Side-chain swaps in a nanobody against a YlxR domain-containing protein

The target was a YlxR domain-containing protein from [Eubacterium] brachy. The site spanned a stretch of strand and loop and a neighbouring helical face rich in arginine and lysine. All structures and binding outcomes here were computed, not measured.

Target sequence: MTRRNKTPYPMRKCVGCNISKNKEELFRISCHNDEIKVDIDGKAMGRGVYLCKNEQCLDRAVKRKSFYRAYGKQLPEKEENWLREKIRKEKNE

Starting nanobody: QVQLVESGGGLVQVGGSLRLSCVVSGSISSDYLMGWYRQAPGKRREMVADINPDGEIDYAGSVKGRFTISRDNAKKTSYLQMNNVKPEDTGVYYCRLHSLYEYWGQGTQVTVSS

Here is the predicted structure of the unmutated complex.
């Protein structure tokens, strides 16, 4: 089957900047049973929202209430803190 | 290779106006976010305004109503119109281009004087 050669990687839009990137370049956040969490292994159930791995896109998404529009509630503080720490650790670092 | 060149900085009186430009050179699609950040001495770099490919604009609260960001995709240029400037607007202004990669300009100094 040769159709793989036309779309080598799945593309998703970042909810912060609305730019499409390879899915692997983005964090996936999911919401299932009204629980929002970061989907580390790509197996979490529920509707996915994707975010660039930088603080500027996270800030933009929070300010524009992107998670509220997607899920009906804001990104929980625990998950926001986790994302920031992950971004900062990789950037330093 | 993509480069960003800011221009239009300088000295401006309190209450005055200044227009900054950021020209993108090099080969890049128009699927990018253009942003303006600023940094005063001893402070961290802060977002001022940005505009994404769909034309969605955000402003920092401290500049909303006074500054206007725009872009001309044909000229690969972003503009920051600064009106009613205040002393706290003093700093180095950086153009940011966010796409598959991150690019920053060298910065242009804006100094607001009385």
């Amino acid at each position: 089957m040769t159709r793989r050669n036309k779309t080598p990687y799945p593309m998703r839009k970042c909810v912060g900047c609305n730019i499409s990137k390879n899915k692997e370049e983005l964090f996936r956040i999911s919401c299932h049973n009204d629980e929002i969490k970061v989907d580390i292994d790509g197996k979490a159930m529920g509707r996915g929202v994707y975010l660039c791995k930088n603080e500027q896109c996270l800030d933009r998404a929070v300010k524009r209430k992107s998670f509220y529009r997607a899920y009906g509630k804001q990104l929980p503080e625990k998950e926001e803190n986790w994302l920031r720490e992950k971004i900062r650790k990789e950037k330093n670092e | 290779q993509v480069q960003l060149v800011e221009s239009g900085g300088g000295l401006v009186q309190v209450g005055g106006s200044l227009r900054l430009s950021c020209v993108v050179s090099g080969s890049i699609s128009s699927d990018y976010l253009m942003g303006w950040y600023r940094q005063a001495p001893g402070k961290r770099r802060e977002m001022v305004a940005d505009i994404n490919p769909d034309g969605e604009i955000d402003y920092a609260g401290s500049v909303k109503g006074r500054f206007t960001i725009s872009r001309d995709n044909a000229k690969k240029t972003s503009y920051l119109q600064m009106n009613n400037v205040k002393p706290e607007d003093t700093g180095v202004y950086y153009c940011r281009l966010h796409s598959l990669y991150e690019y920053w300009g060298q910065g242009t100094q804006v100094t607001v004087s009385s």

Numbering is sequential along each chain and follows no antibody scheme. In the starting model, the binder's CDR2 residues D50, E56 and D58 formed salt bridges to the target's R60 and R64, while binder N52, P53 and D54 lay along target C17, N18 and I19. CDR3 met the target around K21, N54 and Q56.

The first design carried L100Q, in CDR3, and we'd expect its binding to be stronger than the starting nanobody's. The leucine had rested against the target's K21, whereas the glutamine hydrogen-bonded to the backbone of target S20. A polar amide probably suited the available backbone of this strand better than a hydrocarbon did. L100Q was carried forward as the running best.

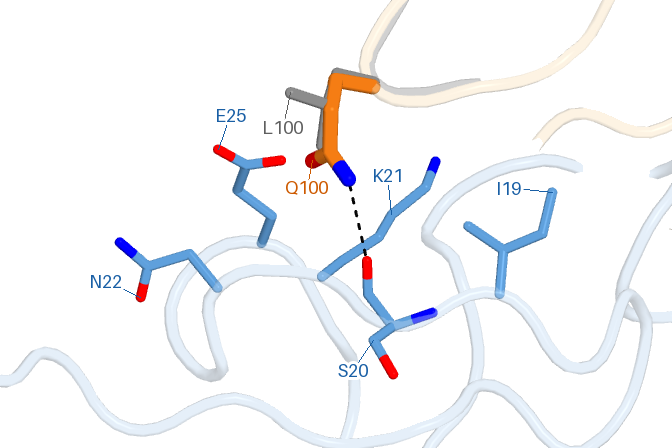
L100Q, with the old side chain in gray, the new one in orange, and target residues including S20 and K21 in blue. Each close-up shows one of several predicted models, with close polar atoms joined by dashes; the text follows the consensus of the predictions, so the two can differ.

Adding H98E, also in CDR3, was predicted to weaken binding. Like the histidine, the glutamate lay against the target's C17, C52 and C57; it also turned a hydrogen bond with target K21 into a salt bridge and bonded to target N54. But binder N52, Q100 and E102 lost their hydrogen bonds, which may have outweighed the gains. The running best stood.

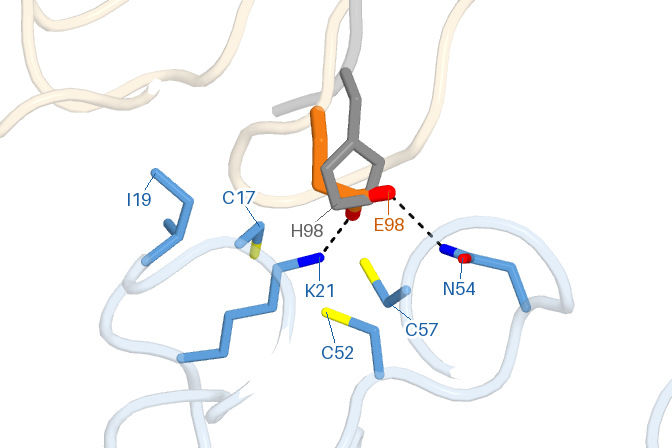
H98E beside the target's C17, K21, C52, N54 and C57.

With D54E+H98E, binding was expected to fall far below that of the running best. In CDR2, position 54 traded a hydrogen bond to the target's N18 for a salt bridge to its K13, and binder E98 again paired with target K21. Binder N52 and E102 again lost their hydrogen bonds, though the contacts hardly explained so large a drop. The pair was set aside.

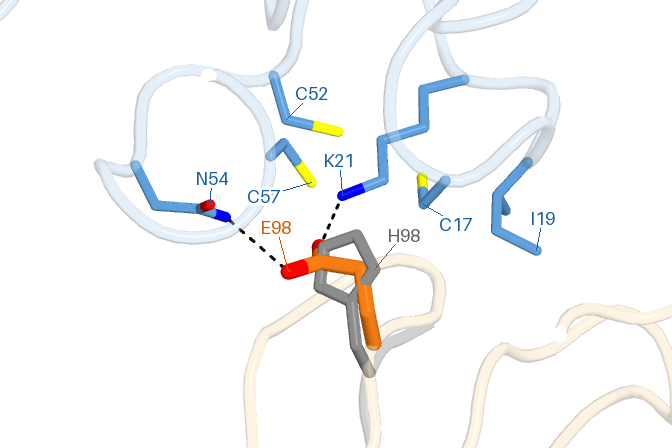
The H98E swap of this pair, with the target's C17, K21, N54 and C57.

N52Y+D58Y, both in CDR2, looked like a large step backward in the prediction. Binder N52 had bonded to the backbone of the target's C17, and binder D58 had paired with target R60 and R64. The variant could not be placed reliably, so its contacts were unknown. Added bulk and a lost charge were both plausible causes, and neither swap was kept.

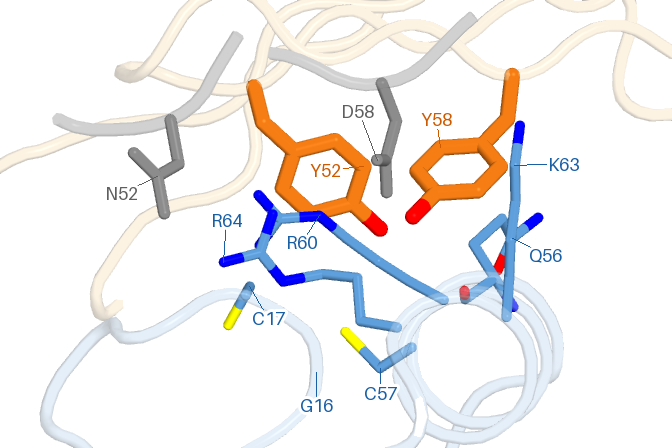
N52Y+D58Y near the target's C17, R60, K63 and R64.

Edited by P53M, the binder was predicted to hold the target less strongly. The CDR2 proline had sat against the target's I19, but the methionine found no lasting partner, and its neighbours N52 and D54 lost their hydrogen bonds to target C17 and N18. Proline's rigid ring may have held the loop in shape for those bonds. The proline stayed.

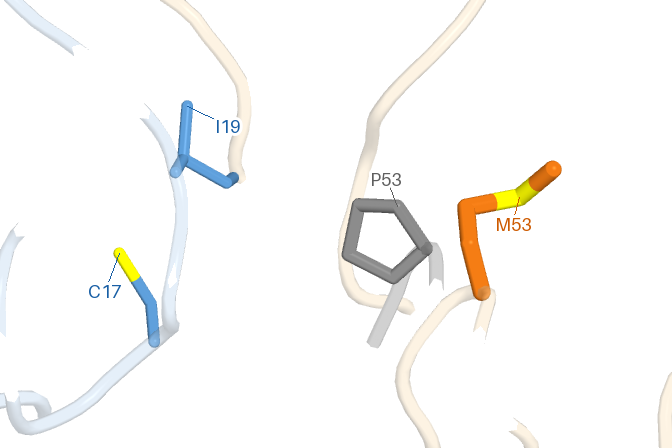
P53M beside the target's C17 and I19.

The computed affinity of D31G+D50N+N52F+D58S was far lower than the running best's. Binder D31, in CDR1, had only grazed the target, but the CDR2 swaps removed side chains that had bonded to the target's R60, R64 and C17 backbone. No dependable binding arrangement emerged. Stripping acids from opposite the arginines was a likely cost, though no single swap could be blamed, and all were dropped.

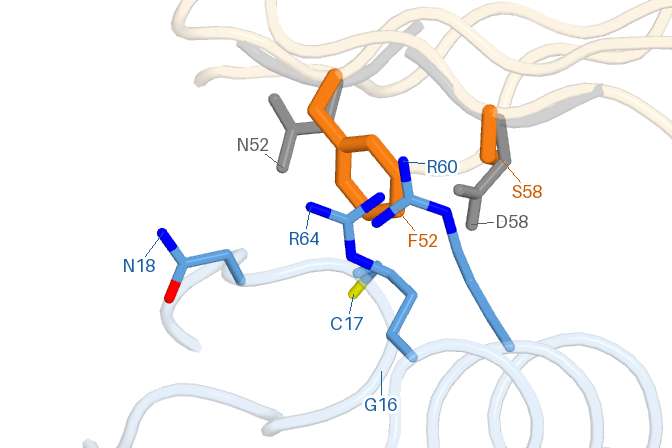
N52F and D58S laid onto the earlier design's pose, with the target's C17, R60 and R64.

For D50Y+Q100E, we'd expect much weaker binding than the running best's. Binder D50 had formed a salt bridge with the target's R60, and binder Q100 had bonded to the backbone of target S20. The model settled on no clear orientation. Tyrosine lacks the charge, and glutamate cannot donate a hydrogen bond as glutamine can, so either might have hurt. Neither was retained.

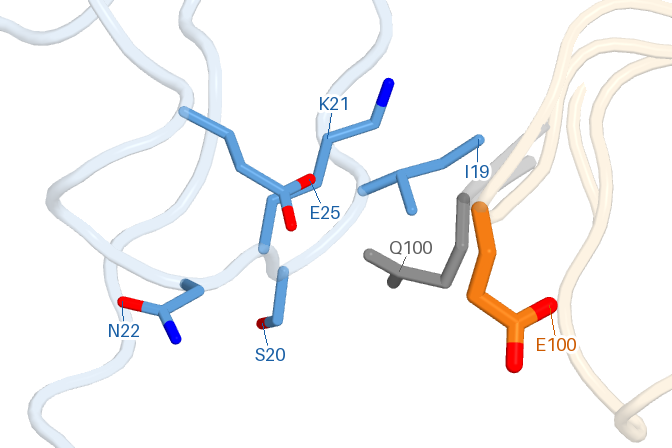
Q100E overlaid on the earlier design's pose, near the target's S20, K21 and E25.

Adding D50Y+N52E+P53V+I57Y was predicted to make binding far weaker. These CDR2 swaps replaced the binder's partners for target R60, C17 and I19, along with an isoleucine that had made only slight contact. With no trustworthy placement, their effects could not be separated, but a new acid at 52 evidently did not rescue the set. The running best was unchanged.

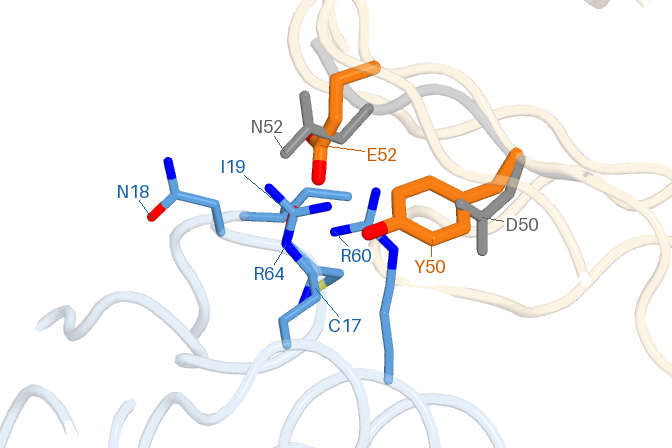
N52E and D50Y laid onto the earlier design's pose, with the target's C17, N18, R60 and R64.

With D50E+N52D, binding was expected to increase relative to the running best. The longer E50 kept the salt bridge to the target's R60. Binder D52, in place of the old bond to the target's C17 backbone, hydrogen-bonded to target N18 and also paired with R60. Nearby, binder D54 switched from target N18 to K13. More negative charge against this basic surface probably helped, and both swaps joined L100Q in the running best.

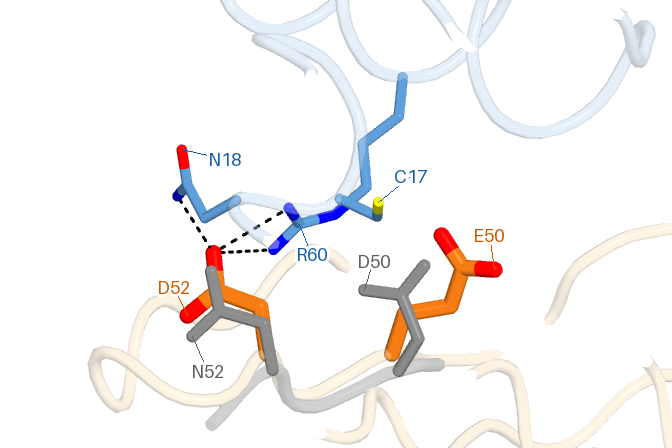
D50E+N52D beside the target's C17, N18 and R60.

Y32H+D52K looked like a big setback for predicted binding. Binder Y32, in CDR1, had only brushed the target's I19, whereas binder D52 had engaged target N18 and R60. The variant had no reliable fit to inspect. A lysine facing that arginine was the natural suspect, since like charges repel, although it was not tested alone. Both swaps were discarded.

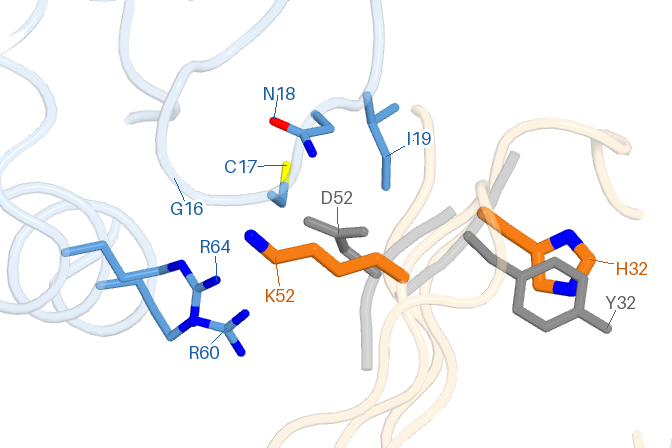
Y32H+D52K near the target's N18, I19, R60 and R64.

Carrying P53S+E56T in CDR2, the binder was modelled as binding much less strongly. Serine did not keep the proline's contact with the target's I19. Threonine preserved a backbone hydrogen bond to target R60 but lost the glutamate's packing and salt bridge with target R64, and binder D54 let go of target K13. A looser, less acidic loop could account for this, and the pair was dropped.

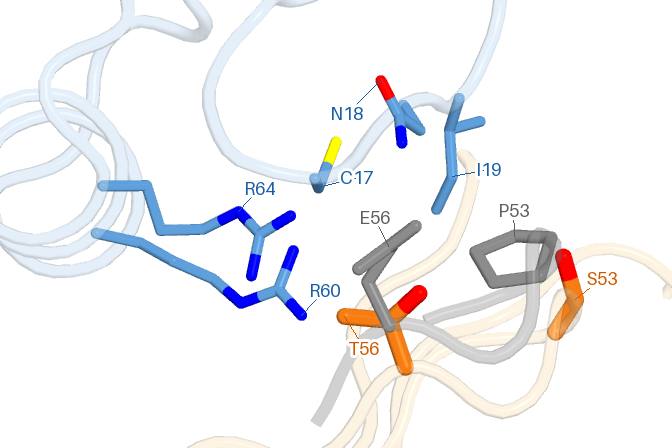
P53S+E56T with the target's I19, R60 and R64.

The predicted affinity of D31N+L33I+R96K+S99R was far below the running best's. In CDR1, D31 had skimmed the target's I19 and L33 had leaned on its C17 and R60. In CDR3, R96 had touched target Q56 and S99 had made a backbone hydrogen bond with target K21. No convincing complex formed. Extra positive charge or altered packing might have been responsible, and none of the swaps was kept.

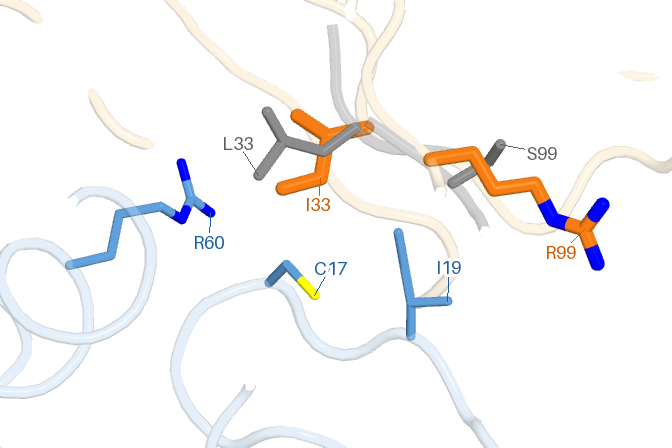
L33I and S99R, with the target's C17, I19 and R60.

For D54E+H98E+Y101R+E102D, we'd expect stronger binding than the running best's. Binder E54 kept the salt bridge to the target's K13 and added packing against its N18. Binder E98 left the target's cysteines and K21 to pair with its R60, while R101 and D102 in CDR3 made no steady contact. Binder D31 gained a hold on target I19 and the S20 backbone, and framework Y37 hydrogen-bonded to target Q56. In this model, binder D52, E56 and D58 paired with target R64, R69 and K63, respectively.

D54E+H98E had fared badly before, so context mattered. Perhaps D50E+N52D or the accompanying CDR3 swaps let the acids spread differently over the basic face, but no design separated these possibilities. All four swaps entered the running best.

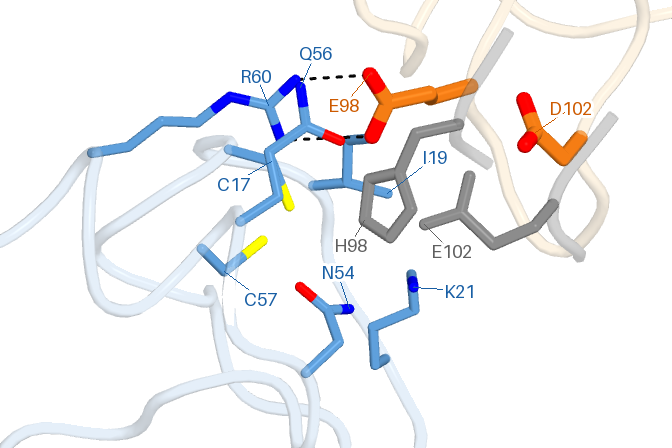
H98E and E102D near the target's C17, K21, N54 and R60.

Adding D31N+P53F+E54D+D58P was predicted to weaken binding severely. Binder D31, P53 and E54 had lined the target's strand residues K13, N18, I19 and S20, and binder D58 had paired with target K63. The variant's position was too uncertain to read contacts from. Removing one proline and introducing another could have distorted CDR2, on top of the lost charge. The running best stood.

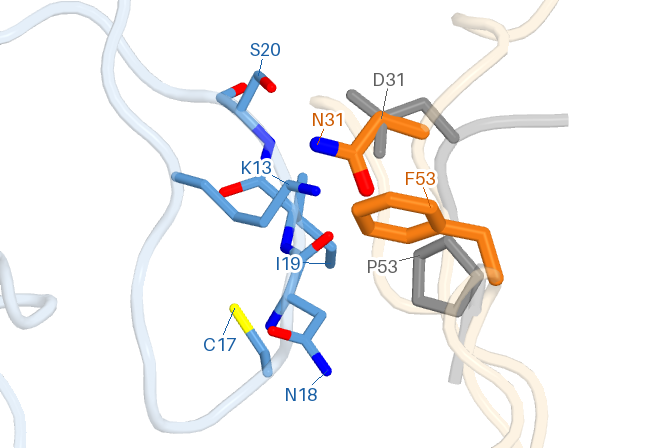
D31N and P53F overlaid on the earlier design's pose, with the target's N18, I19 and S20.

With D31R+E54P, binding was expected to drop steeply from the running best. The arginine bonded to the backbone of the target's N18, giving up the aspartate's contacts with target I19 and S20. The proline lost the salt bridge to target K13. Binder E56 also parted from target R69, and framework R44 came close to target R88. Poorer charge matching seemed the likely cause, and neither swap was retained.

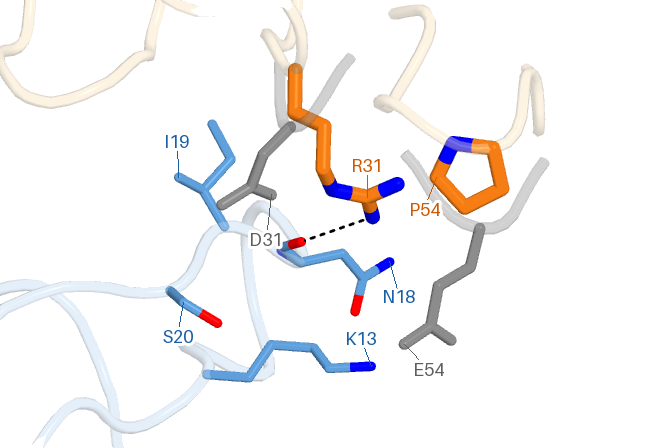
D31R+E54P beside the target's K13, N18, I19 and S20.

Y32I+E56D looked like a wash in the prediction. Isoleucine at 32 grazed the target's I19, much as tyrosine had. The shorter aspartate at 56 lost the salt bridge to target R69 and only brushed target N18 and R64. That bridge may have been dispensable so long as a negative charge remained nearby. With nothing gained, the running best stayed as it was.

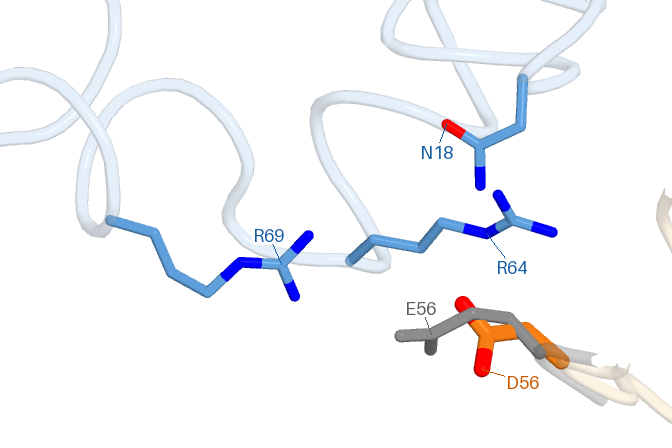
E56D near the target's N18, R64 and R69.

Edited by E56Q+R96Y, the binder was predicted to bind far less strongly. Binder E56 had paired with the target's R69, and binder R96 had hydrogen-bonded to target Q56 while sitting close to the like-charged target R60. No reliable placement was found. Any relief of that repulsion was apparently outweighed, perhaps by the lost acid or the bulky ring, and the pair was set aside.

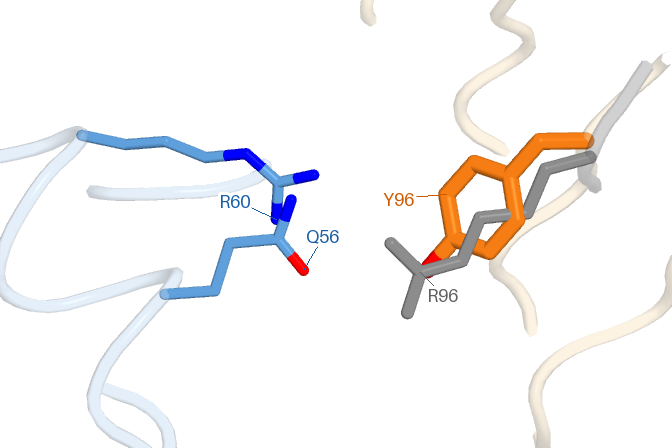
R96Y laid onto the earlier design's pose, with the target's Q56 and R60.

The modelled affinity of L33Y+P53Y was much lower than the running best's. Binder L33 had nestled against the target's C17, and binder P53 against its N18 and I19. Tyrosines may have been too large for these close contacts, though the model gave no dependable geometry to confirm it. Neither swap was kept.

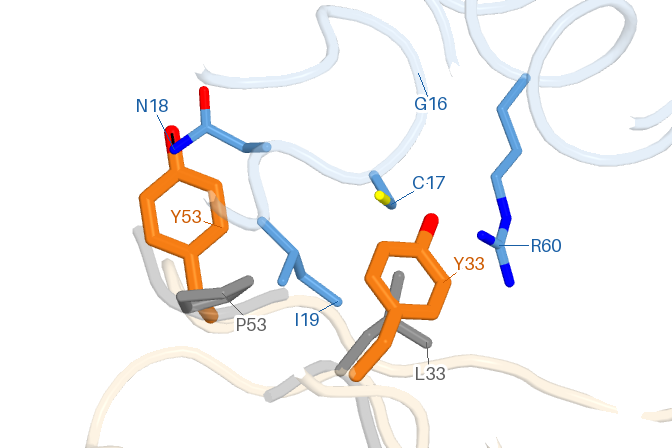
L33Y+P53Y near the target's C17, N18, I19 and R60.

The best design overall was therefore D50E+N52D+D54E+H98E+L100Q+Y101R+E102D. It was predicted to bind far better than the starting nanobody, and its interface was modelled with confidence.

Final sequence: QVQLVESGGGLVQVGGSLRLSCVVSGSISSDYLMGWYRQAPGKRREMVAEIDPEGEIDYAGSVKGRFTISRDNAKKTSYLQMNNVKPEDTGVYYCRLESQRDYWGQGTQVTVSS

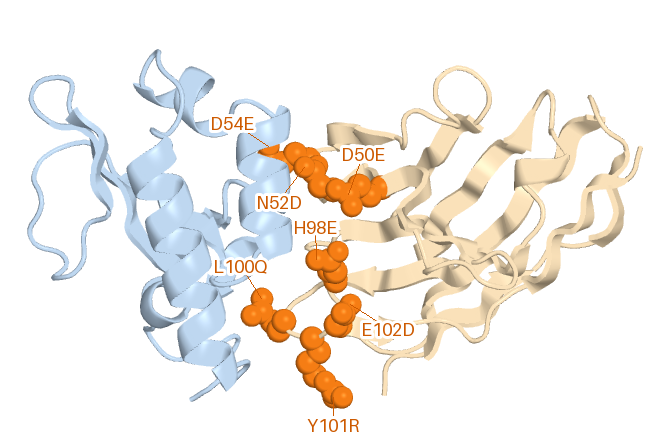
The whole final complex, with the target in pale blue, the binder in pale orange, and side chains that differ from the start as orange spheres.

Against this target, the predictions favored an acidic binder surface centred on CDR2. Binder E50 and E98 faced the target's R60, while binder D52, E54, E56 and D58 met target R64, K13, R69 and K63, respectively. Either acid seemed tolerated at 56. Glutamate at 98 was conditional: it hurt as a lone swap and appeared in an improvement only alongside other changes, so a new salt bridge was no guarantee of a gain.

Along the target's strand and loop, the predictions favored compact packing and polar side chains able to reach backbone. That meant binder L33 on target C17, binder P53 on target N18 and I19, and binder D31 and Q100 bonding to the backbone of target S20, with L100Q the only gain isolated to a single swap. On the helical side, binder Y37 and R96 hydrogen-bonded to target Q56. The predictions disfavored replacing the binder's P53, neutralizing or reversing its CDR2 acids, and putting aromatic rings at its positions 33, 50, 52, 58 or 96, though most of that evidence came from swaps made in combination.